# An antibody Fv against an LSM domain-containing protein from Desulfobacter

Met58 of the target, an LSM domain-containing protein from Desulfobacter, is a hydrophobic residue set in a loop between two acids, Asp57 and Glu59. Both chains of the starting antibody Fv touch it. The heavy chain also meets the two acids, while the light chain extends across the neighbouring strands. All structures and binding effects here are model predictions, not experimental findings.

Target sequence: MTESKNIKNRIVRIKLTDGTQINGRINIFGYNRLSDLIMDRSNDFLVITEAILYKTDMENTVKHETIFLGKRYIVWAAPESGQK

Starting design: VH: DVQLQESGPSLVKPSQTLSLTCSVTGDGSKKFTWSWIRKFPGNRLEYMGYVKKDGSTYYNPSLKSRISITRDTSKNQYYLDLNSVTTEDTATYYCANRYGLYWGQGTLVTVSA VL: DIVLTQSPATLSVTPGNSVSLSCRASQSISFYLHWYQQKSHESPRLLIKFGFDRNSGIPSRFSGSGSGTDFTLSINSVETEDFGMYFCQQADGNPFTFGGGTKLEIK

The predicted pose of the binder on its target:
Amino acid sequence: MTESKNIKNRIVRIKLTDGTQINGRINIFGYNRLSDLIMDRSNDFLVITEAILYKTDMENTVKHETIFLGKRYIVWAAPESGQK
Amino acid sequence: DVQLQESGPSLVKPSQTLSLTCSVTGDGSKKFTWSWIRKFPGNRLEYMGYVKKDGSTYYNPSLKSRISITRDTSKNQYYLDLNSVTTEDTATYYCANRYGLYWGQGTLVTVSA
Amino acid sequence: DIVLTQSPATLSVTPGNSVSLSCRASQSISFYLHWYQQKSHESPRLLIKFGFDRNSGIPSRFSGSGSGTDFTLSINSVETEDFGMYFCQQADGNPFTFGGGTKLEIK
């Protein structure tokens, strides 16, 4: 067992207000569903790992190991098909 | 709206240089990184290389000594030169942006004596 | 070079049925995988970008899933215009590489 045993990952796609899309992973440990974490008003940020940020032309695609995303900038978020 | 058109010879003799042009039109087209991709008989696709907005290039190591990709920004044209061709270079050649959003229609180039 | 292995090589299907096409990478490529359709005498058409983001104008019957090494393109209720070649392509490392393709044909 490791310190990271508290892991419940979800693969997500997120659209931001500036048109940026993000693919990445969110650990929802402590929540039943991704939506519960996103709707939790006690935390203003999402921690997204293995993040890939891109716009529709994909020319300036950027990879980050970890980002802290302000929830207020999210237009929509969707888990990968088959996840909850 | 971005459009690409390949042009050049359809037949090249072995040991010659294959030279192709990609002509690009449409708003915003100057921001893209443009690439050349070829499809061999038997449906094998090979990414040949690209040229960035600033003129810097990447070439597939398999082609490194034979390939040159250049651009003429004033004409919005992108060029492929492949030196010392053999019959194994027979393929359909495409220009495309780096990530494959836009493709030309392709041009078949046959290398034959 | 990162090798992409597509399976099956050929998939025969009756229109109206659903299919899944597989692409497996020789090493993790995170979400850096694109799916293309290529019909006879046409150029490739980008269907799915970054594993599961459907490109603009692509019908919702096309969907992508997976990350890391194992990726799937799903086509629900195949239509007659869907027959042709399907290629996966990784964009994680240079040179970018393509799978060998899956031919989707009428049964």

Numbering runs sequentially along each chain, rather than by an antibody scheme. Each mutant is made from the running best and compared with it.

## The light chain over the target's strands

How does light-chain Tyr32Leu compare with the starting design? It is predicted to outperform it, and becomes the running best. In CDR-L1, the tyrosine lies against the target's Ile52 and Lys63, whereas leucine keeps only Ile52. A compact aliphatic side chain may suit that isoleucine better than a polar-tipped ring.

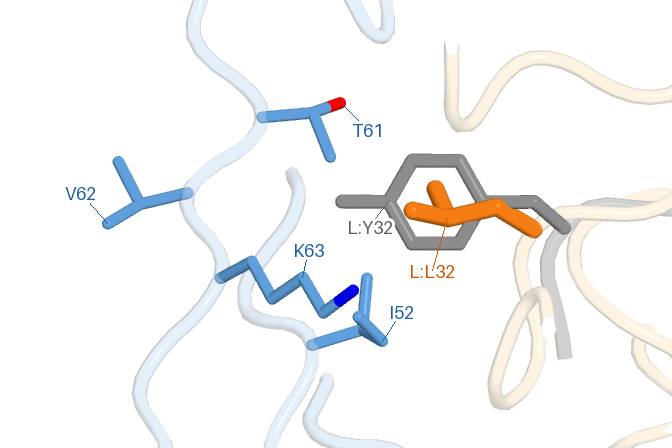
Light-chain Tyr32Leu near target Ile52 and Lys63, with the old side chain gray, the new one orange and target residues blue. Dashes in these pictures mark polar contacts in a single prediction; the description keeps to bonds found in a majority of the models.

Does the light-chain Arg54Gln mutant lose affinity for the target? No, predicted affinity is about the same, and the running best keeps its arginine. Neither side chain makes a lasting target contact from this CDR-L2 position, which probably explains why the charge matters so little.

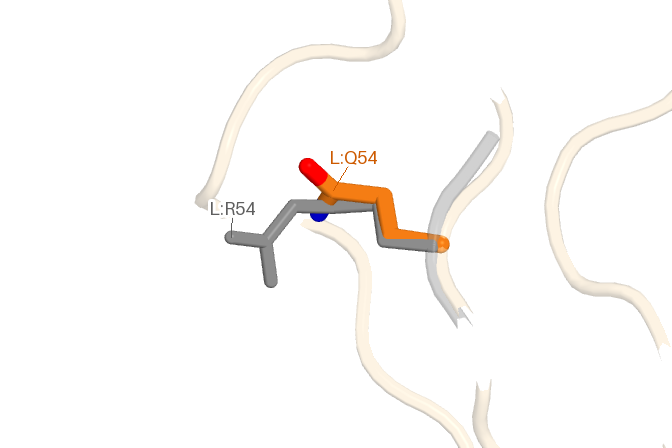
Light-chain Arg54Gln, with no target residue near enough to be drawn.

What does light-chain Asp53Gly do to recognition of the target? Predicted recognition suffers, so the aspartate stays. This CDR-L2 residue forms a salt bridge with the target's Arg13 and hydrogen bonds with its Gln21 and Tyr54. Glycine only grazes Arg13, and losing that polar network is the likely cost.

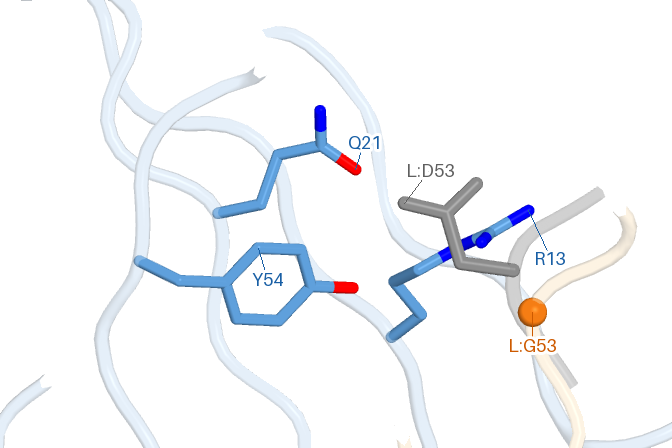
Light-chain Asp53Gly with target Arg13, Gln21 and Tyr54.

How does light-chain Phe52Leu fare against the running best? It is predicted to do better and is carried forward. Also in CDR-L2, the phenylalanine covers the target's Ile11, Val12, Arg13 and Asn23, and leucine retains all but Val12. Nearby, light-chain Asp53 gains a hydrogen bond to target Asn23, and light-chain Lys49 settles against target Tyr54. The smaller side chain may let its neighbours fit more closely.

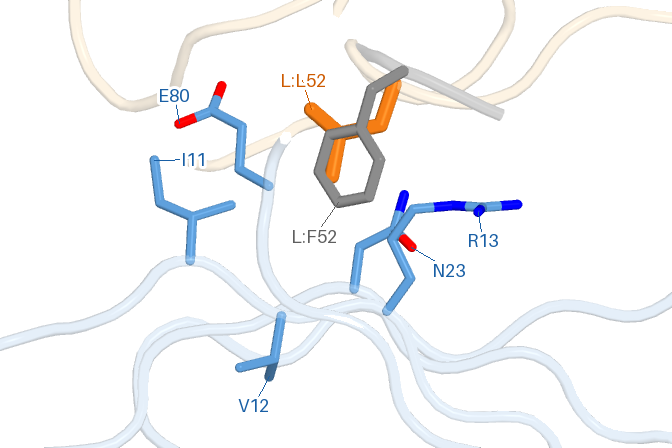
Light-chain Phe52Leu with target Ile11, Val12, Arg13 and Asn23.

## The acidic loop and the ground around Tyr54

Does the heavy-chain Phe32Leu mutant lose affinity? No, affinity is predicted to be roughly preserved, and the running best is unchanged. Either side chain rests on the target's Asp57 and Glu59, although heavy-chain Lys31 no longer packs against Asp57 in the mutant. This CDR-H1 position seems not to need a ring.

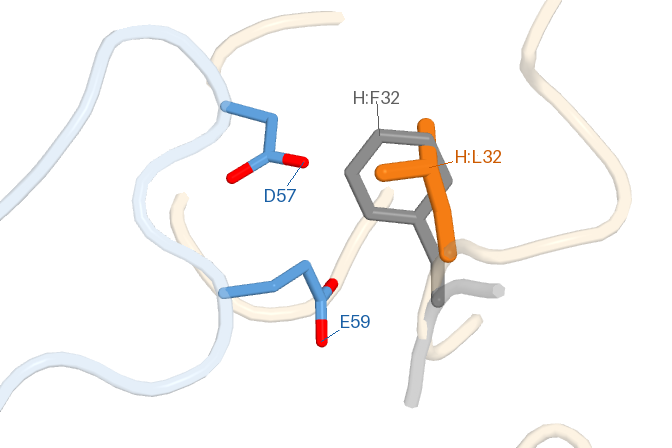
Heavy-chain Phe32Leu with target Asp57 and Glu59.

How does light-chain Asp53Lys affect recognition? Recognition weakens in the model, and the mutation is dropped. The aspartate pairs with the target's Arg13 and now hydrogen bonds to its Asn23 and Tyr54. Lysine lies along target Arg13, Gln21 and Tyr54, but loses those bonds and brings a positive charge close to the arginine. Taken with the glycine mutant, this suggests that the acid itself matters.

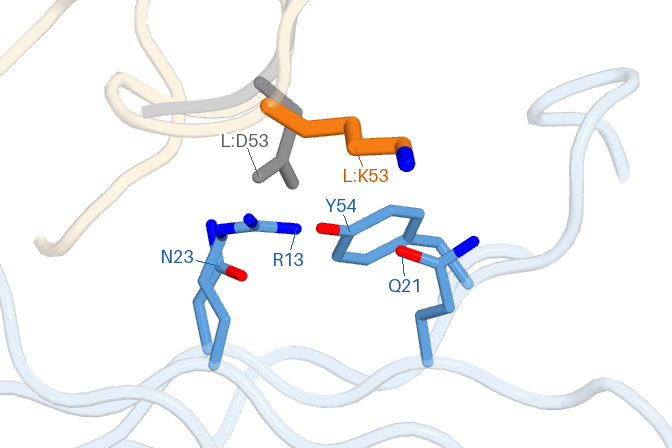
Light-chain Asp53Lys with target Arg13, Gln21, Asn23 and Tyr54.

How does light-chain Phe50Gly measure up to the running best? It is predicted to fall far short and is discarded. This CDR-L2 phenylalanine nestles among the target's Ile52, Tyr54, Met58 and Thr61, and makes a backbone hydrogen bond with its Asn23. The mutant cannot be placed reliably on the target, so its contacts are unknown. Removing the ring probably takes away a central hydrophobic anchor.

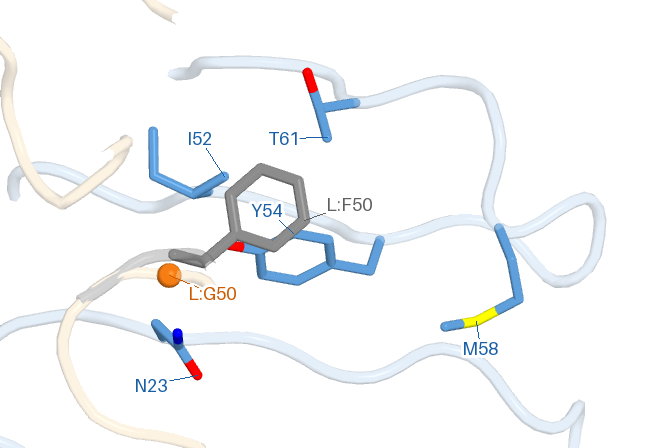
Light-chain Phe50Gly with target Asn23, Ile52, Tyr54, Met58 and Thr61.

## The surface around the target's Ile11

Does the light-chain Leu52Tyr mutant lose affinity? Yes, predicted affinity falls, and leucine stays. Tyrosine keeps leucine's contacts with the target's Ile11, Arg13 and Asn23, reaches its Glu80 and hydrogen bonds to the backbone of its Val12. However, the contacts that light-chain Lys49 and Asp53 gained with leucine disappear, and light-chain Ser65 leaves Glu80. The ring may disturb its neighbours more than the new bond can repay.

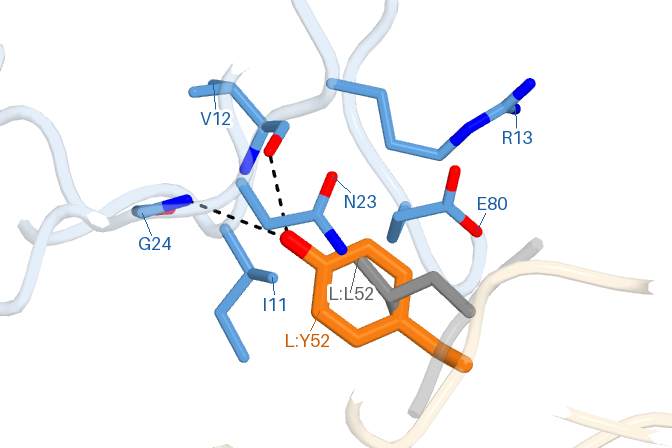
Light-chain Leu52Tyr with target Ile11, Val12, Arg13, Asn23 and Glu80.

What is the effect of light-chain Phe31Tyr on recognition? Computed recognition declines, so the mutation is not kept. In CDR-L1, phenylalanine spreads over the target's Ile11, Asn23, Gly24, Arg25 and Ile52. Tyrosine trades Arg25 for Glu50 and hydrogen bonds to the Gly24 backbone, while light-chain Leu52 loses hold of Ile11. The added hydroxyl may make an already bulky residue harder to fit.

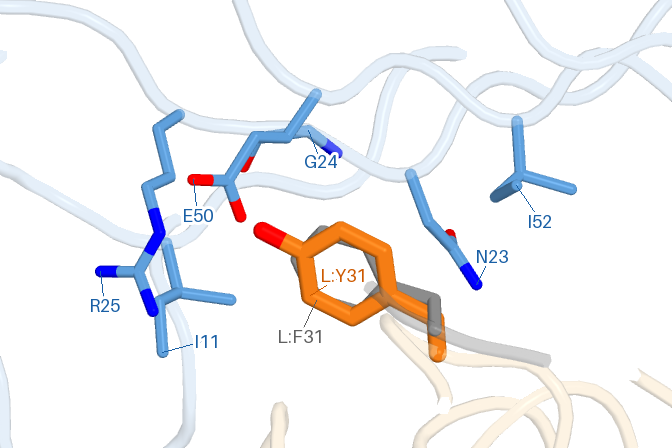
Light-chain Phe31Tyr with target Ile11, Asn23, Gly24, Arg25, Glu50 and Ile52.

How does light-chain Phe31Trp compare with the running best? It is expected to underperform and is set aside. Tryptophan keeps phenylalanine's contacts apart from target Arg25, and adds a hydrogen bond to the backbone of target Glu50. Across the interface, heavy-chain Thr33 loses its hydrogen bonds to target Glu59, which suggests that the larger ring shifts how the whole Fv sits.

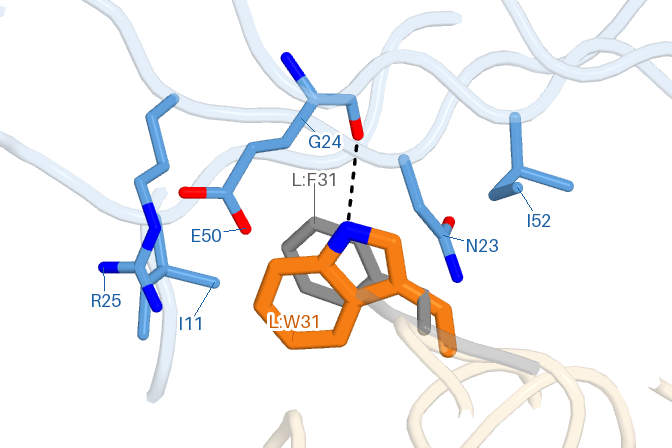
Light-chain Phe31Trp with target Ile11, Asn23, Gly24, Arg25, Glu50 and Ile52.

Does the light-chain Phe31Leu mutant lose affinity? No, it is predicted to gain affinity, and becomes the running best. Leucine touches only the target's Ile11 and Asn23, giving up Gly24, Arg25 and Ile52. In exchange, light-chain Ser30 meets target Glu50 and light-chain Ser67 meets Ile11. Less bulk may allow a closer approach, which would also account for the tyrosine and tryptophan results.

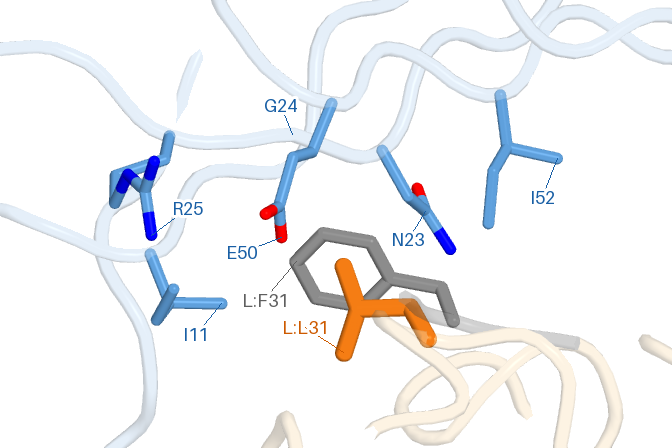
Light-chain Phe31Leu with target Ile11, Asn23, Gly24, Arg25 and Ile52.

What happens to recognition with light-chain Leu52Phe? Predicted recognition suffers, and leucine is retained. The restored ring adds the target's Val12 and Glu80 to leucine's contacts. As with tyrosine, though, light-chain Lys49 leaves target Tyr54 and light-chain Ser65 leaves Glu80. Both rings appear to gain contact at their neighbours' expense.

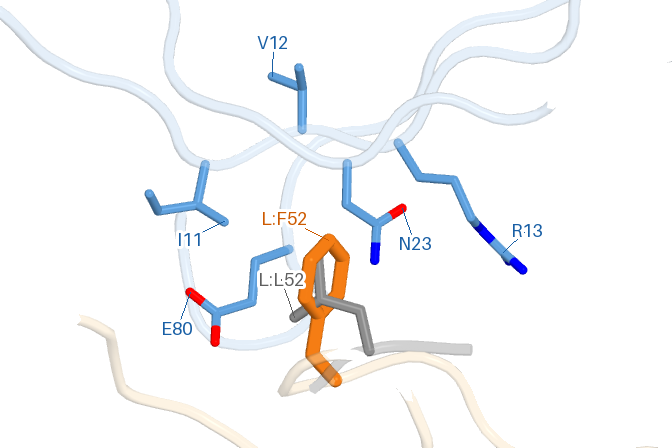
Light-chain Leu52Phe with target Ile11, Val12, Arg13, Asn23 and Glu80.

## Around the target's Asp57, Met58 and Lys63

How does heavy-chain Asn97Leu fare against the running best? It is predicted to do worse and is left out. The CDR-H3 asparagine just brushes the target's Asp57, and leucine has no stable target contact. Heavy-chain Arg98 moves against Asp57, but heavy-chain Lys31 and Phe32 lose it, along with the lysine's salt bridge. The asparagine may therefore help position the residues that hold this acid.

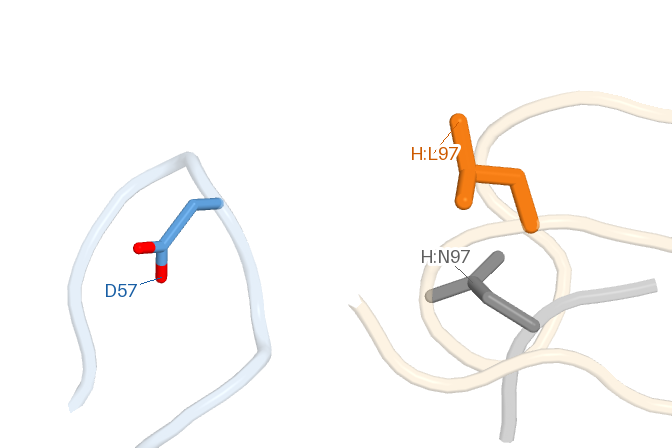
Heavy-chain Asn97Leu with target Asp57.

Does the light-chain Asp92Leu mutant lose affinity? Yes, the model predicts a loss, so the aspartate remains. It forms a salt bridge from CDR-L3 to the target's Lys63, which leucine hardly reaches. Light-chain Leu32 picks up contact with that lysine, but this apparently cannot replace the charge pair.

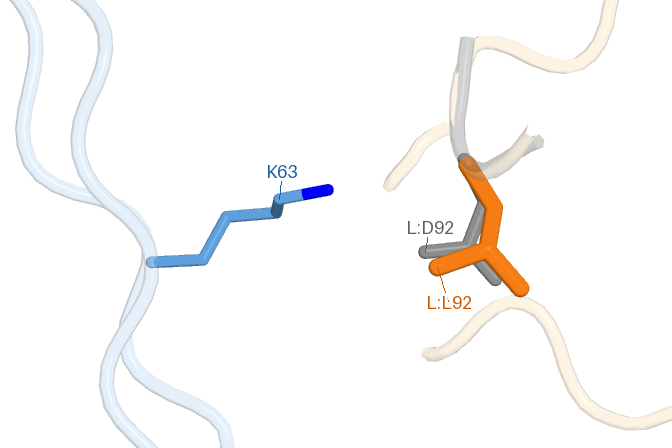
Light-chain Asp92Leu with target Lys63.

How does light-chain Lys49Phe change recognition? Predicted recognition deteriorates sharply, and the lysine is kept. Both side chains at this framework position lie against the target's Tyr54 and Met58, so the contacts do not explain so large a drop. A rigid ring may fit poorly where a flexible chain can adapt, or the charge may matter.

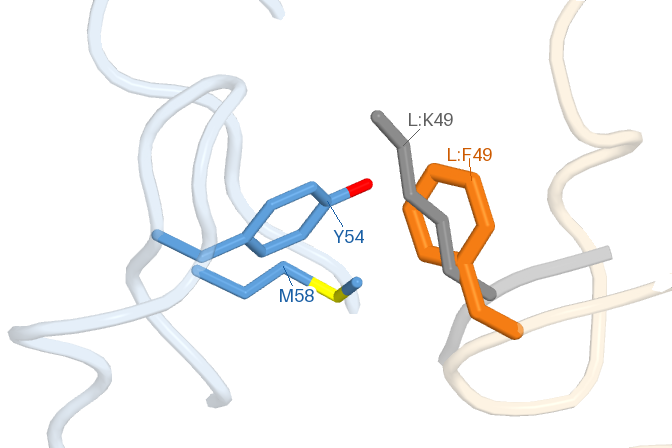
Light-chain Lys49Phe with target Tyr54 and Met58.

## The resulting interface

The best design overall carries light-chain Phe31Leu + Tyr32Leu + Phe52Leu. It is predicted to bind far better than the starting design, and its interface is modelled with confidence.

Final design: VH: DVQLQESGPSLVKPSQTLSLTCSVTGDGSKKFTWSWIRKFPGNRLEYMGYVKKDGSTYYNPSLKSRISITRDTSKNQYYLDLNSVTTEDTATYYCANRYGLYWGQGTLVTVSA VL: DIVLTQSPATLSVTPGNSVSLSCRASQSISLLLHWYQQKSHESPRLLIKFGLDRNSGIPSRFSGSGSGTDFTLSINSVETEDFGMYFCQQADGNPFTFGGGTKLEIK

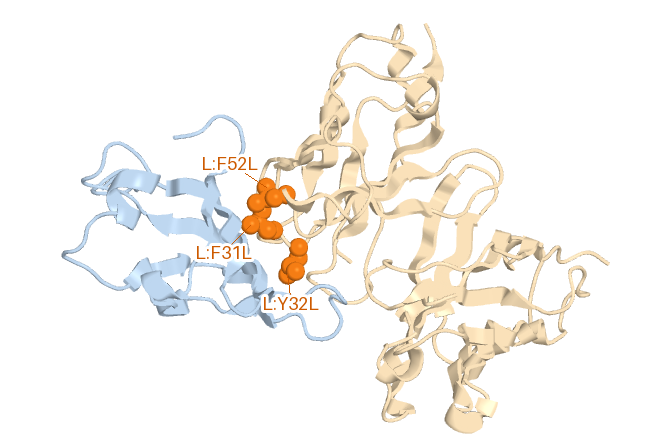
The whole final complex, with the target pale blue, the binder pale orange and the side chains that differ from the start as orange spheres.

## What this target wants from a binder

The predictions favor an aromatic anchor, Phe50 of the light chain, among the target's Ile52, Tyr54, Met58 and Thr61, with light-chain Lys49 beside it. At light-chain positions 31, 32 and 52, facing the target's Ile11, Asn23 and Ile52, they favor leucine over every ring tried.

They also favor paired charges: light-chain Asp53 with target Arg13, and light-chain Asp92 with target Lys63. On the target's acidic loop, the best model retains heavy-chain Lys31 against Asp57 and heavy-chain Thr33 bonded to Glu59, with heavy-chain Asn97 as a likely support.

The predictions argue against stripping the anchor, removing or reversing the light-chain acids, and putting phenylalanine at light-chain 49 or leucine at heavy-chain 97. Near the target's Ile11, avoid adding bulk for the sake of an extra hydrogen bond, since a smaller side chain with fewer contacts is predicted to serve better.